The target is a STAS/SEC14 domain-containing protein from Thalassotalea, possibly a single domain of it.

Target sequence: MRESNASMHGYYQVSYENNIVIATLKGAWNENTAHAFSDDFKLEASALVANNWGHIVYLCDWEMGVPGVDKILESLVAWCIDNGLTHAAHVVGKSKITEKYAGKIVHSKDQIFTKQVFHDEQQALQWLSEFDYTLK

Starting nanobody, numbered sequentially along the chain: EVQLVESGGGLVQAGGSLGLSCSASGLAVSDASMGWYRQAPGKQREFVARISKEGVTYYADTVKGRFTISRDNAKNTVYLQMNSLKPEDTAVYYCSSRSAVLGEYWGQGTLVTVSS

Co-folded model of the target and the binder:
């Protein structure tokens, strides 16, 4: 498990269980936090790149970030897809920021990657389990 | 259209070495995550090695220390050097490419047979 330190603007935690990378994002991020998260995410995911893997991210308390954070996270997503990520479940709350992601299914080229948004953790885990991604 | 063509398979005695090549067209090997997988008869395809766009390499535990993945961007080719071969390494070896932009492609495979 890897997490943000107390001096960072915003909070994250990233770990893996079985064949799922698990992340929690909170607060408003600057680019330093986004770079640290990207590095820590890749280190945790490196244990799973031998096979395809799934991802669940908790965004309920995430307030987004300053300009530039989006590009860093987009680069991370591309790296993940390149390295075996096939399905990502985004668990969002009712906040104005997270509601724009609700209900959206996002596919990559040739559908080698699919993202889906959930308001309920159990539905997200059930969806991942359809593709044999489980916490065990 | 992306095409991946493996070559270099054949019969080799246990303890020997063999080098596989994967020639790509329709993509630059530097723009994708490139990998080697293998499938023995009656078994599921399994991961062997991967090299990321950034040049980071990953290996299955069963081949670490014996196999090396590399790439030559000028030749647009990915290699798998296999040393200290065992009968358990007998399989059809497949080259793969995976990219968020370009999708996923597989070669037709090359047979490696390791005799005891």
């Amino acid at each position: 498990m890897r997490e943000s330190n107390a001096s960072m603007h915003g909070y994250y935690q990233v770990s893996y269980e079985n064949n799922i990378v698990i992340a929690t994002l909170k607060g408003a991020w600057n680019e330093n936090t986004a770079h640290a998260f990207s590095d820590d995410f890749k280190l945790e995911a490196s244990a799973l790149v031998a096979n395809n893997w799934g991802h669940i991210v908790y965004l309920c308390d995430w307030e987004m970030g300053v300009p530039g954070v989006d590009k860093i996270l987009e680069s991370l997503v591309a790296w993940c897809i390149d390295n075996g990520l096939t399905h990502a479940a985004h668990v969002v709350g009712k906040s104005k920021i997270t509601e724009k992601y609700a209900g959206k299914i996002v596919h990559s080229k040739d559908q080698i990657f699919t993202k889906q948004v959930f308001h309920d953790e159990q539905q997200a885990l059930q969806w991942l389990s359809e593709f044999d991604y489980t916490l065990k | 259209e992306v095409q991946l063509v493996e070559s270099g398979g054949g019969l080799v005695q246990a303890g020997g070495s063999l080098g596989l090549s994967c020639s790509a067209s329709g993509l630059a090997v530097s723009d994708a995550s490139m990998g080697w997988y293998r499938q023995a008869p009656g078994k599921q395809r399994e991961f062997v090695a991967r090299i990321s766009k950034e040049g980071v390499t990953y290996y299955a535990d069963t081949v670490k220390g014996r196999f090396t993945i590399s790439r030559d961007n000028a030749k647009n080719t990915v290699y798998l050097q296999m040393n200290s071969l065992k009968p358990e390494d007998t399989a059809v070896y497949y080259c793969s490419s995976r990219s968020a932009v370009l999708g996923e492609y597989w070669g037709q495979g090359t047979l490696v047979t390791v005799s005891s």

All structures and changes in binding described here come from computation, not measurement.

The first variant carries S99Y in the binder's CDR3, where Ser99 only grazes the target's Asp82 and Ile112. Predicted affinity for the target after S99Y is sharply reduced. No reliable bound arrangement emerges, possibly because this position lacks room for an aromatic ring. The starting design remains the running best.

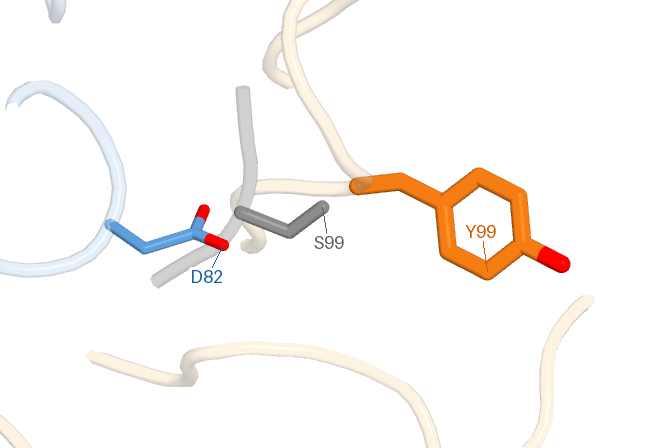
S99Y beside target Asp82, with the old side chain in gray, the new one in orange and target residues in blue. Only one of the repeated predictions is pictured each time, with dashes for its possible hydrogen bonds; the description keeps to bonds found in a majority of the models.

Y58W replaces the binder's CDR2 Tyr58, which rests against Val49 in a target loop. Binding is predicted to improve. Trp58 lies against the same valine, and its larger ring system probably covers that hydrophobic side chain more fully. This variant becomes the running best.

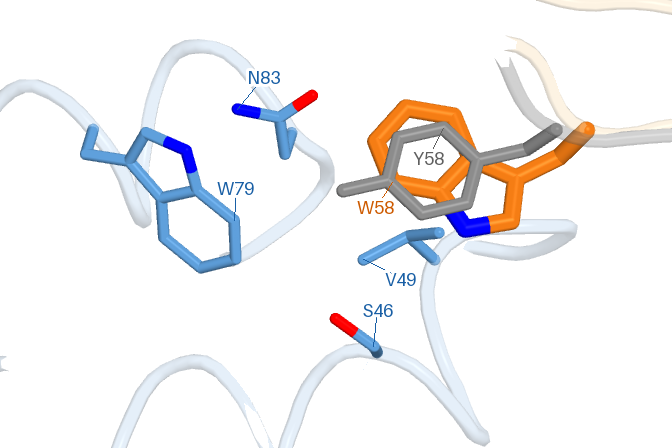
Y58W with target Ser46, Val49, Trp79 and Asn83.

R50M, also in CDR2, replaces an arginine that hydrogen-bonds to the backbone of target Val49. It leaves the nanobody a much weaker binder in the prediction, with no dependable placement on the target. Methionine is long and flexible, but its side chain cannot donate a hydrogen bond, which likely accounts for the loss. Arg50 stays.

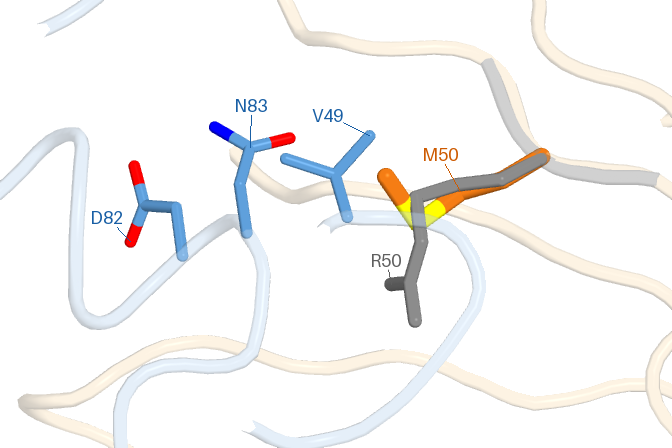
R50M laid onto the earlier design's pose, with target Val49, Asp82 and Asn83.

The next variant combines R50F, R98E and G103S. The binder's Arg50 bonds to the Val49 backbone, while Gly103 in CDR3 only brushes target Ile112. Arg98, also in CDR3, hydrogen-bonds to the backbone of target Ile81, Leu85 and Ile112 and packs against Asp82, Gly84 and Ile112. Introduced together, these replacements are a major setback for predicted binding. The complex cannot be modelled with confidence. Losing the hydrogen-bond donors of both arginines is a plausible cause, though the individual effects cannot be separated. None is kept.

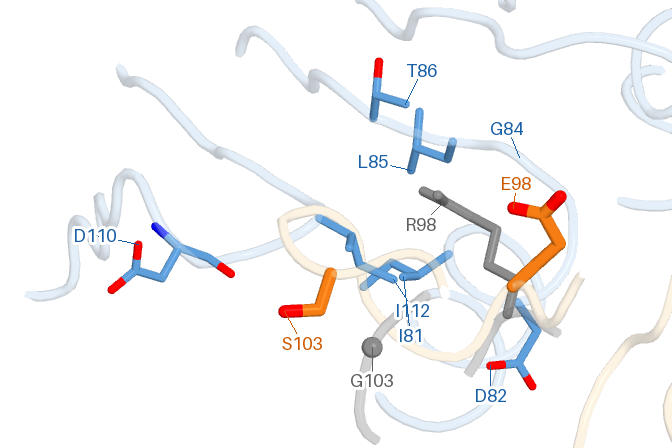
R98E and G103S laid onto the earlier design's pose, with target residues including Ile81, Asp82, Leu85 and Ile112.

A100H alters a CDR3 alanine that sits against Ala78 and Ile81 of a target helix and bonds to Asp82 through its own backbone. Judged against the running best, this variant's modelled hold on the target is firmer. His100 retains those contacts, packs against Asp82 and adds a side-chain hydrogen bond to it. The imidazole appears to suit a spot where nonpolar surface adjoins a carboxylate. A100H joins Y58W in the running best.

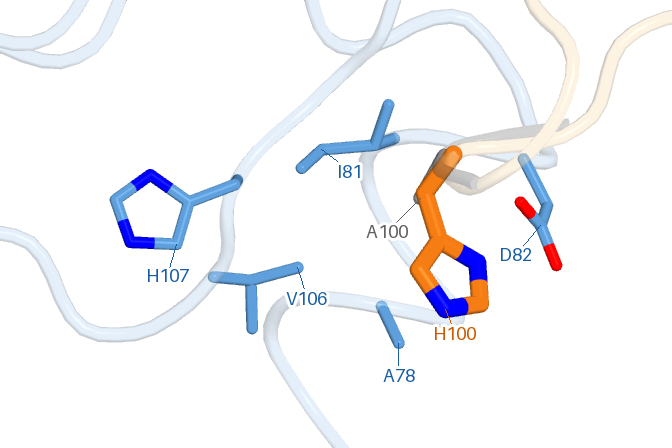
A100H with target Ala78, Ile81, Asp82, Val106 and His107.

S52L replaces a CDR2 serine in marginal contact with target Asn83. Relative to the running best, it makes the predicted interaction much weaker. Yet Leu52 packs against Asn83, the binder's Glu54 gains a hydrogen bond to target Trp79, and Trp58 reaches target Ser46. These contacts do not explain the decline, although a bulky nonpolar group may fit poorly beside the polar asparagine. The replacement is dropped.

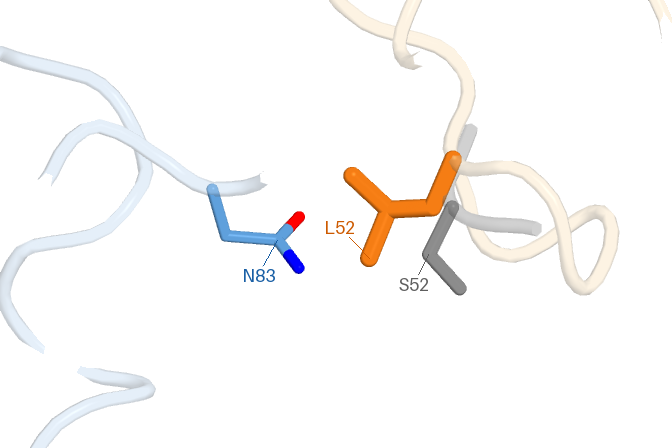
S52L next to target Asn83.

W58Y, R98L and G103R are tested together. In the binder, Trp58 lies against target Val49, Arg98 bonds to the backbone of Ile81, Leu85 and Ile112, and Gly103 skims Asp110 and Ile112. Computed affinity after these replacements is greatly reduced, and no convincing complex forms. Tyr58 supported a bound pose in the starting design, so suspicion falls more on the CDR3 changes, particularly a leucine that cannot reproduce the bonds of Arg98. The running best is unchanged.

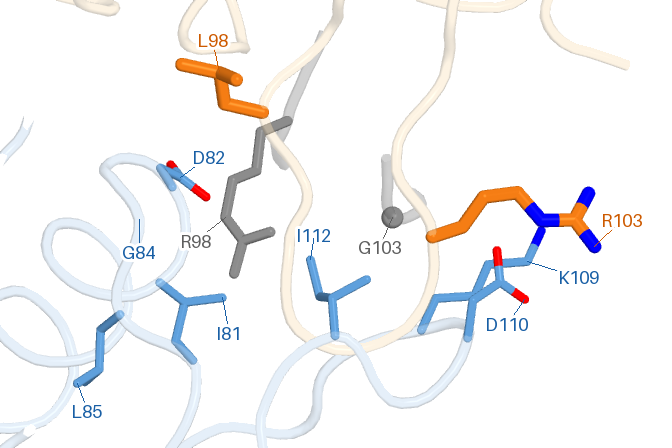
R98L and G103R laid onto the earlier design's pose, with target residues including Ile81, Leu85, Asp110 and Ile112.

Another variant brings together R50K, S52A and V101S. The binder's Arg50 bonds to the Val49 backbone, Ser52 lightly touches target Asn83, and Val101 in CDR3 has no persistent target contact. The predicted result is that binding improves. Lys50 preserves the backbone bond, Ala52 still grazes Asn83, and Ser101 comes just within reach of target Lys109. Elsewhere in the binder, Glu54 gains a hydrogen bond to Trp79, while Lys53 loses its salt bridge with Asp82. Keeping a donor at 50 and a small residue at 52 may let CDR2 settle more favorably, but no single replacement can be credited. All three enter the running best.

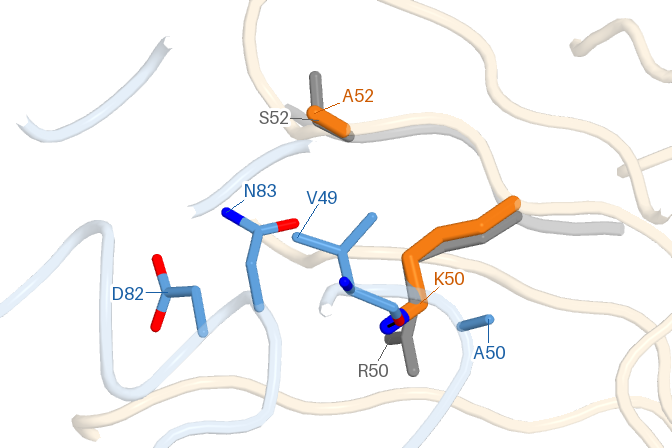
R50K and S52A with target Val49, Ala50, Asp82 and Asn83.

R98E is next made alone, replacing the arginine that ties CDR3 to the backbone of target Ile81, Leu85 and Ile112. It leaves the nanobody a far weaker predicted binder, without a credible docked position. Glutamate cannot donate hydrogen bonds to backbone carbonyls, and it would bring negative charge close to target Asp82. This replacement could therefore be enough to explain the earlier loss with R50F, R98E and G103S. Arg98 is retained.

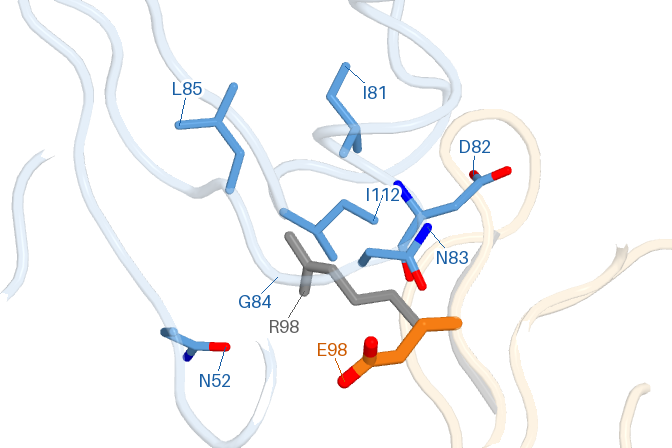
R98E laid onto the earlier design's pose, with target residues including Ile81, Asp82, Leu85 and Ile112.

W58N replaces the CDR2 tryptophan, which in the current running best packs against target Trp79 and Asn83 as well as Val49. Introduced into this binder, W58N is a setback for computed binding. Asn58 makes only glancing contact with Ser46 and Val49, and the binder's Ser33 in CDR1 loses both its packing against Asp82 and its hydrogen bond to Asn83. A short polar side chain seems unable to span this patch or steady the neighboring contacts. Trp58 stays.

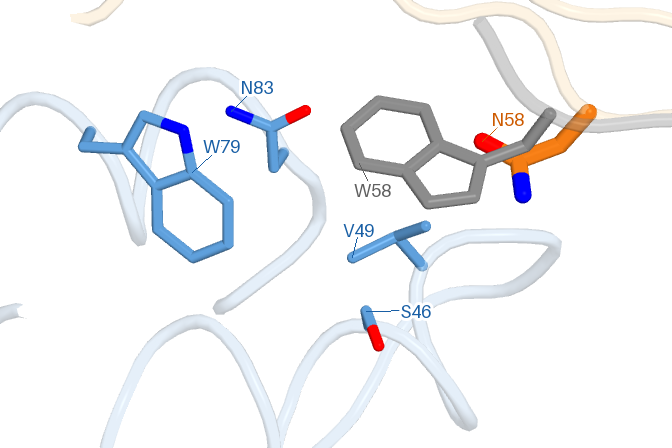
W58N with target Ser46, Val49, Trp79 and Asn83.

K50R, H100A and L102K restore two starting residues and alter a CDR3 leucine that just reaches target Asp110. The binder's Lys50 bonds to the Val49 backbone, while His100 engages Ala78, Ile81 and Asp82 and now shares a backbone-to-backbone hydrogen bond with Lys109. Judged against the running best, the variant's predicted hold is looser. Arg50 keeps the Val49 bond, Lys102 merely brushes Lys109 and Asp110, and the binder's Lys53 regains its salt bridge with Asp82. Ala100, however, retains only the Ile81 packing and its backbone bond to Asp82. Losing the histidine probably contributes, given its earlier benefit alone. The variant is set aside.

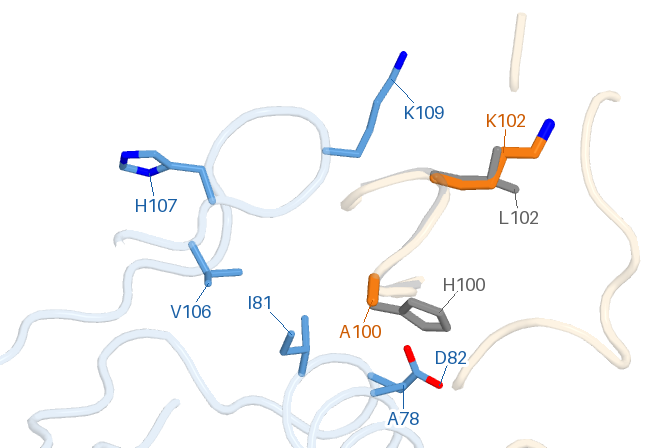
H100A and L102K with target residues including Ala78, Ile81, Asp82 and Lys109.

Y105H changes a CDR3 tyrosine that has only faint contact with target Asp110. Relative to the running best, it makes the modelled interaction neither appreciably stronger nor weaker. His105 has no lasting target contact, and the backbone bond between the binder's His100 and target Lys109 disappears. Both contacts thus appear to contribute little. The running best keeps Tyr105.

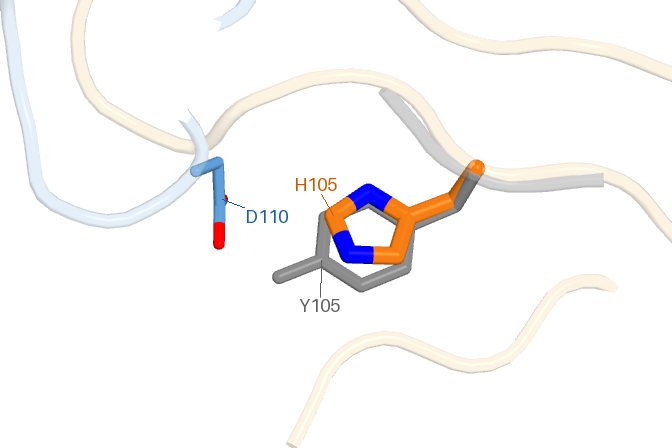
Y105H near target Asp110.

E54D, R98M and S99N form the next variant. The binder's Glu54 hydrogen-bonds to target Trp79, Arg98 holds the backbone of Ile81, Leu85 and Ile112, and Ser99 grazes Asp82 and Ile112. Expected affinity after these replacements is reduced. The shorter Asp54 makes no consistent contact, Met98 only packs against Asp82, and Asn99 just touches that same residue. The binder's Leu102 gains a backbone hydrogen bond to target Lys109, apparently too little to offset the bonds lost at 54 and 98. The share of each replacement is unresolved, and none is carried forward.

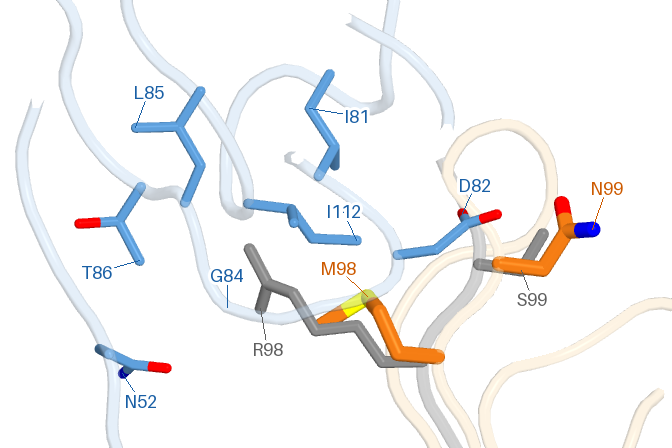
R98M and S99N with target residues including Ile81, Asp82, Leu85 and Ile112.

W58G replaces the binder's tryptophan over target Val49, Trp79 and Asn83. Binding is predicted to deteriorate severely. Gly58 makes no stable contact, and the binder's Ser33 again loses its hydrogen bond to Asn83. The penalty exceeds that of asparagine, consistent with a position that rewards side-chain coverage, though the flexibility of glycine may also unsettle CDR2. Trp58 remains in place.

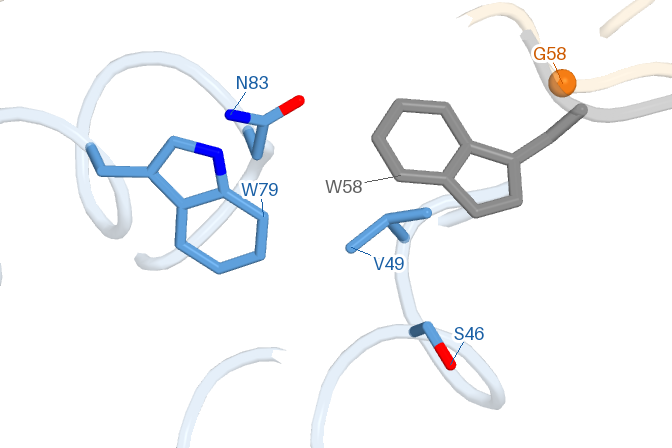
W58G with target Ser46, Val49, Trp79 and Asn83.

W58F, S99G and H100L are made together. The binder's Trp58 covers Val49, Trp79 and Asn83, Ser99 skims Asp82 and Ile112, and His100 contacts Ala78, Ile81, Asp82 and Lys109. The combination leaves a much weaker binder by prediction, with no trustworthy bound structure. A smaller ring at 58, a more flexible backbone at 99 and a side chain at 100 that cannot bond to Asp82 could each contribute. The running best stands.

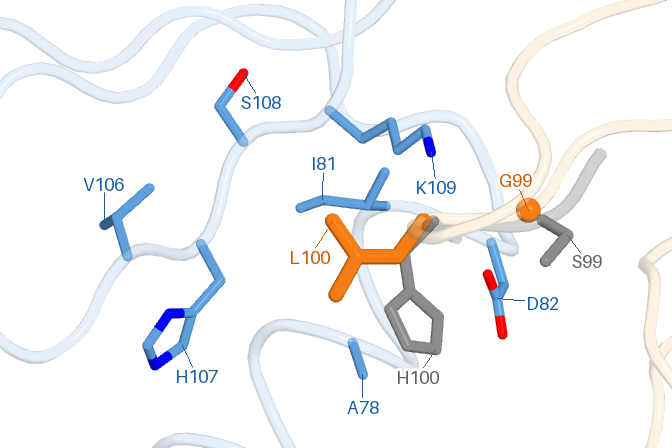
H100L and S99G laid onto the earlier design's pose, with target residues including Ala78, Ile81, Asp82 and Lys109.

The best design overall carries R50K, S52A, Y58W, A100H and V101S. Its predicted binding is far stronger than that of the starting nanobody, and its interface is modelled with confidence.

Final sequence: EVQLVESGGGLVQAGGSLGLSCSASGLAVSDASMGWYRQAPGKQREFVAKIAKEGVTWYADTVKGRFTISRDNAKNTVYLQMNSLKPEDTAVYYCSSRSHSLGEYWGQGTLVTVSS

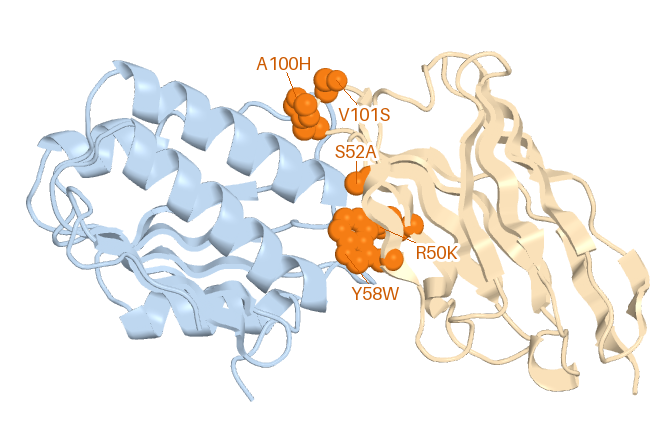
The final complex, with the target in pale blue, the binder in pale orange and the side chains that differ from the start as orange spheres.

Against this target, the predictions favor hydrogen-bond donors aimed at its exposed backbone, supported by rings that pack on the nearby surface. In the binder, that means arginine at 98 for the backbone of Ile81, Leu85 and Ile112, and lysine or arginine at 50 for the backbone of Val49. Tryptophan is preferred at 58 to cover Val49, Trp79 and Asn83, and histidine at 100 to pack on Ala78 and Ile81 while bonding to Asp82. The binder's Ser33 against Asp82 and Asn83, framework Phe47 against Ala50, and Glu54 against Trp79 complete the modelled interface, though none was varied alone.

The predictions argue against an acidic residue at 98, nonpolar residues at 50 and probably 98, small residues at 58, and bulky ones at 52 or 99. Position 105 tolerates histidine as well as tyrosine, and the salt bridge from the binder's Lys53 to target Asp82 appears dispensable.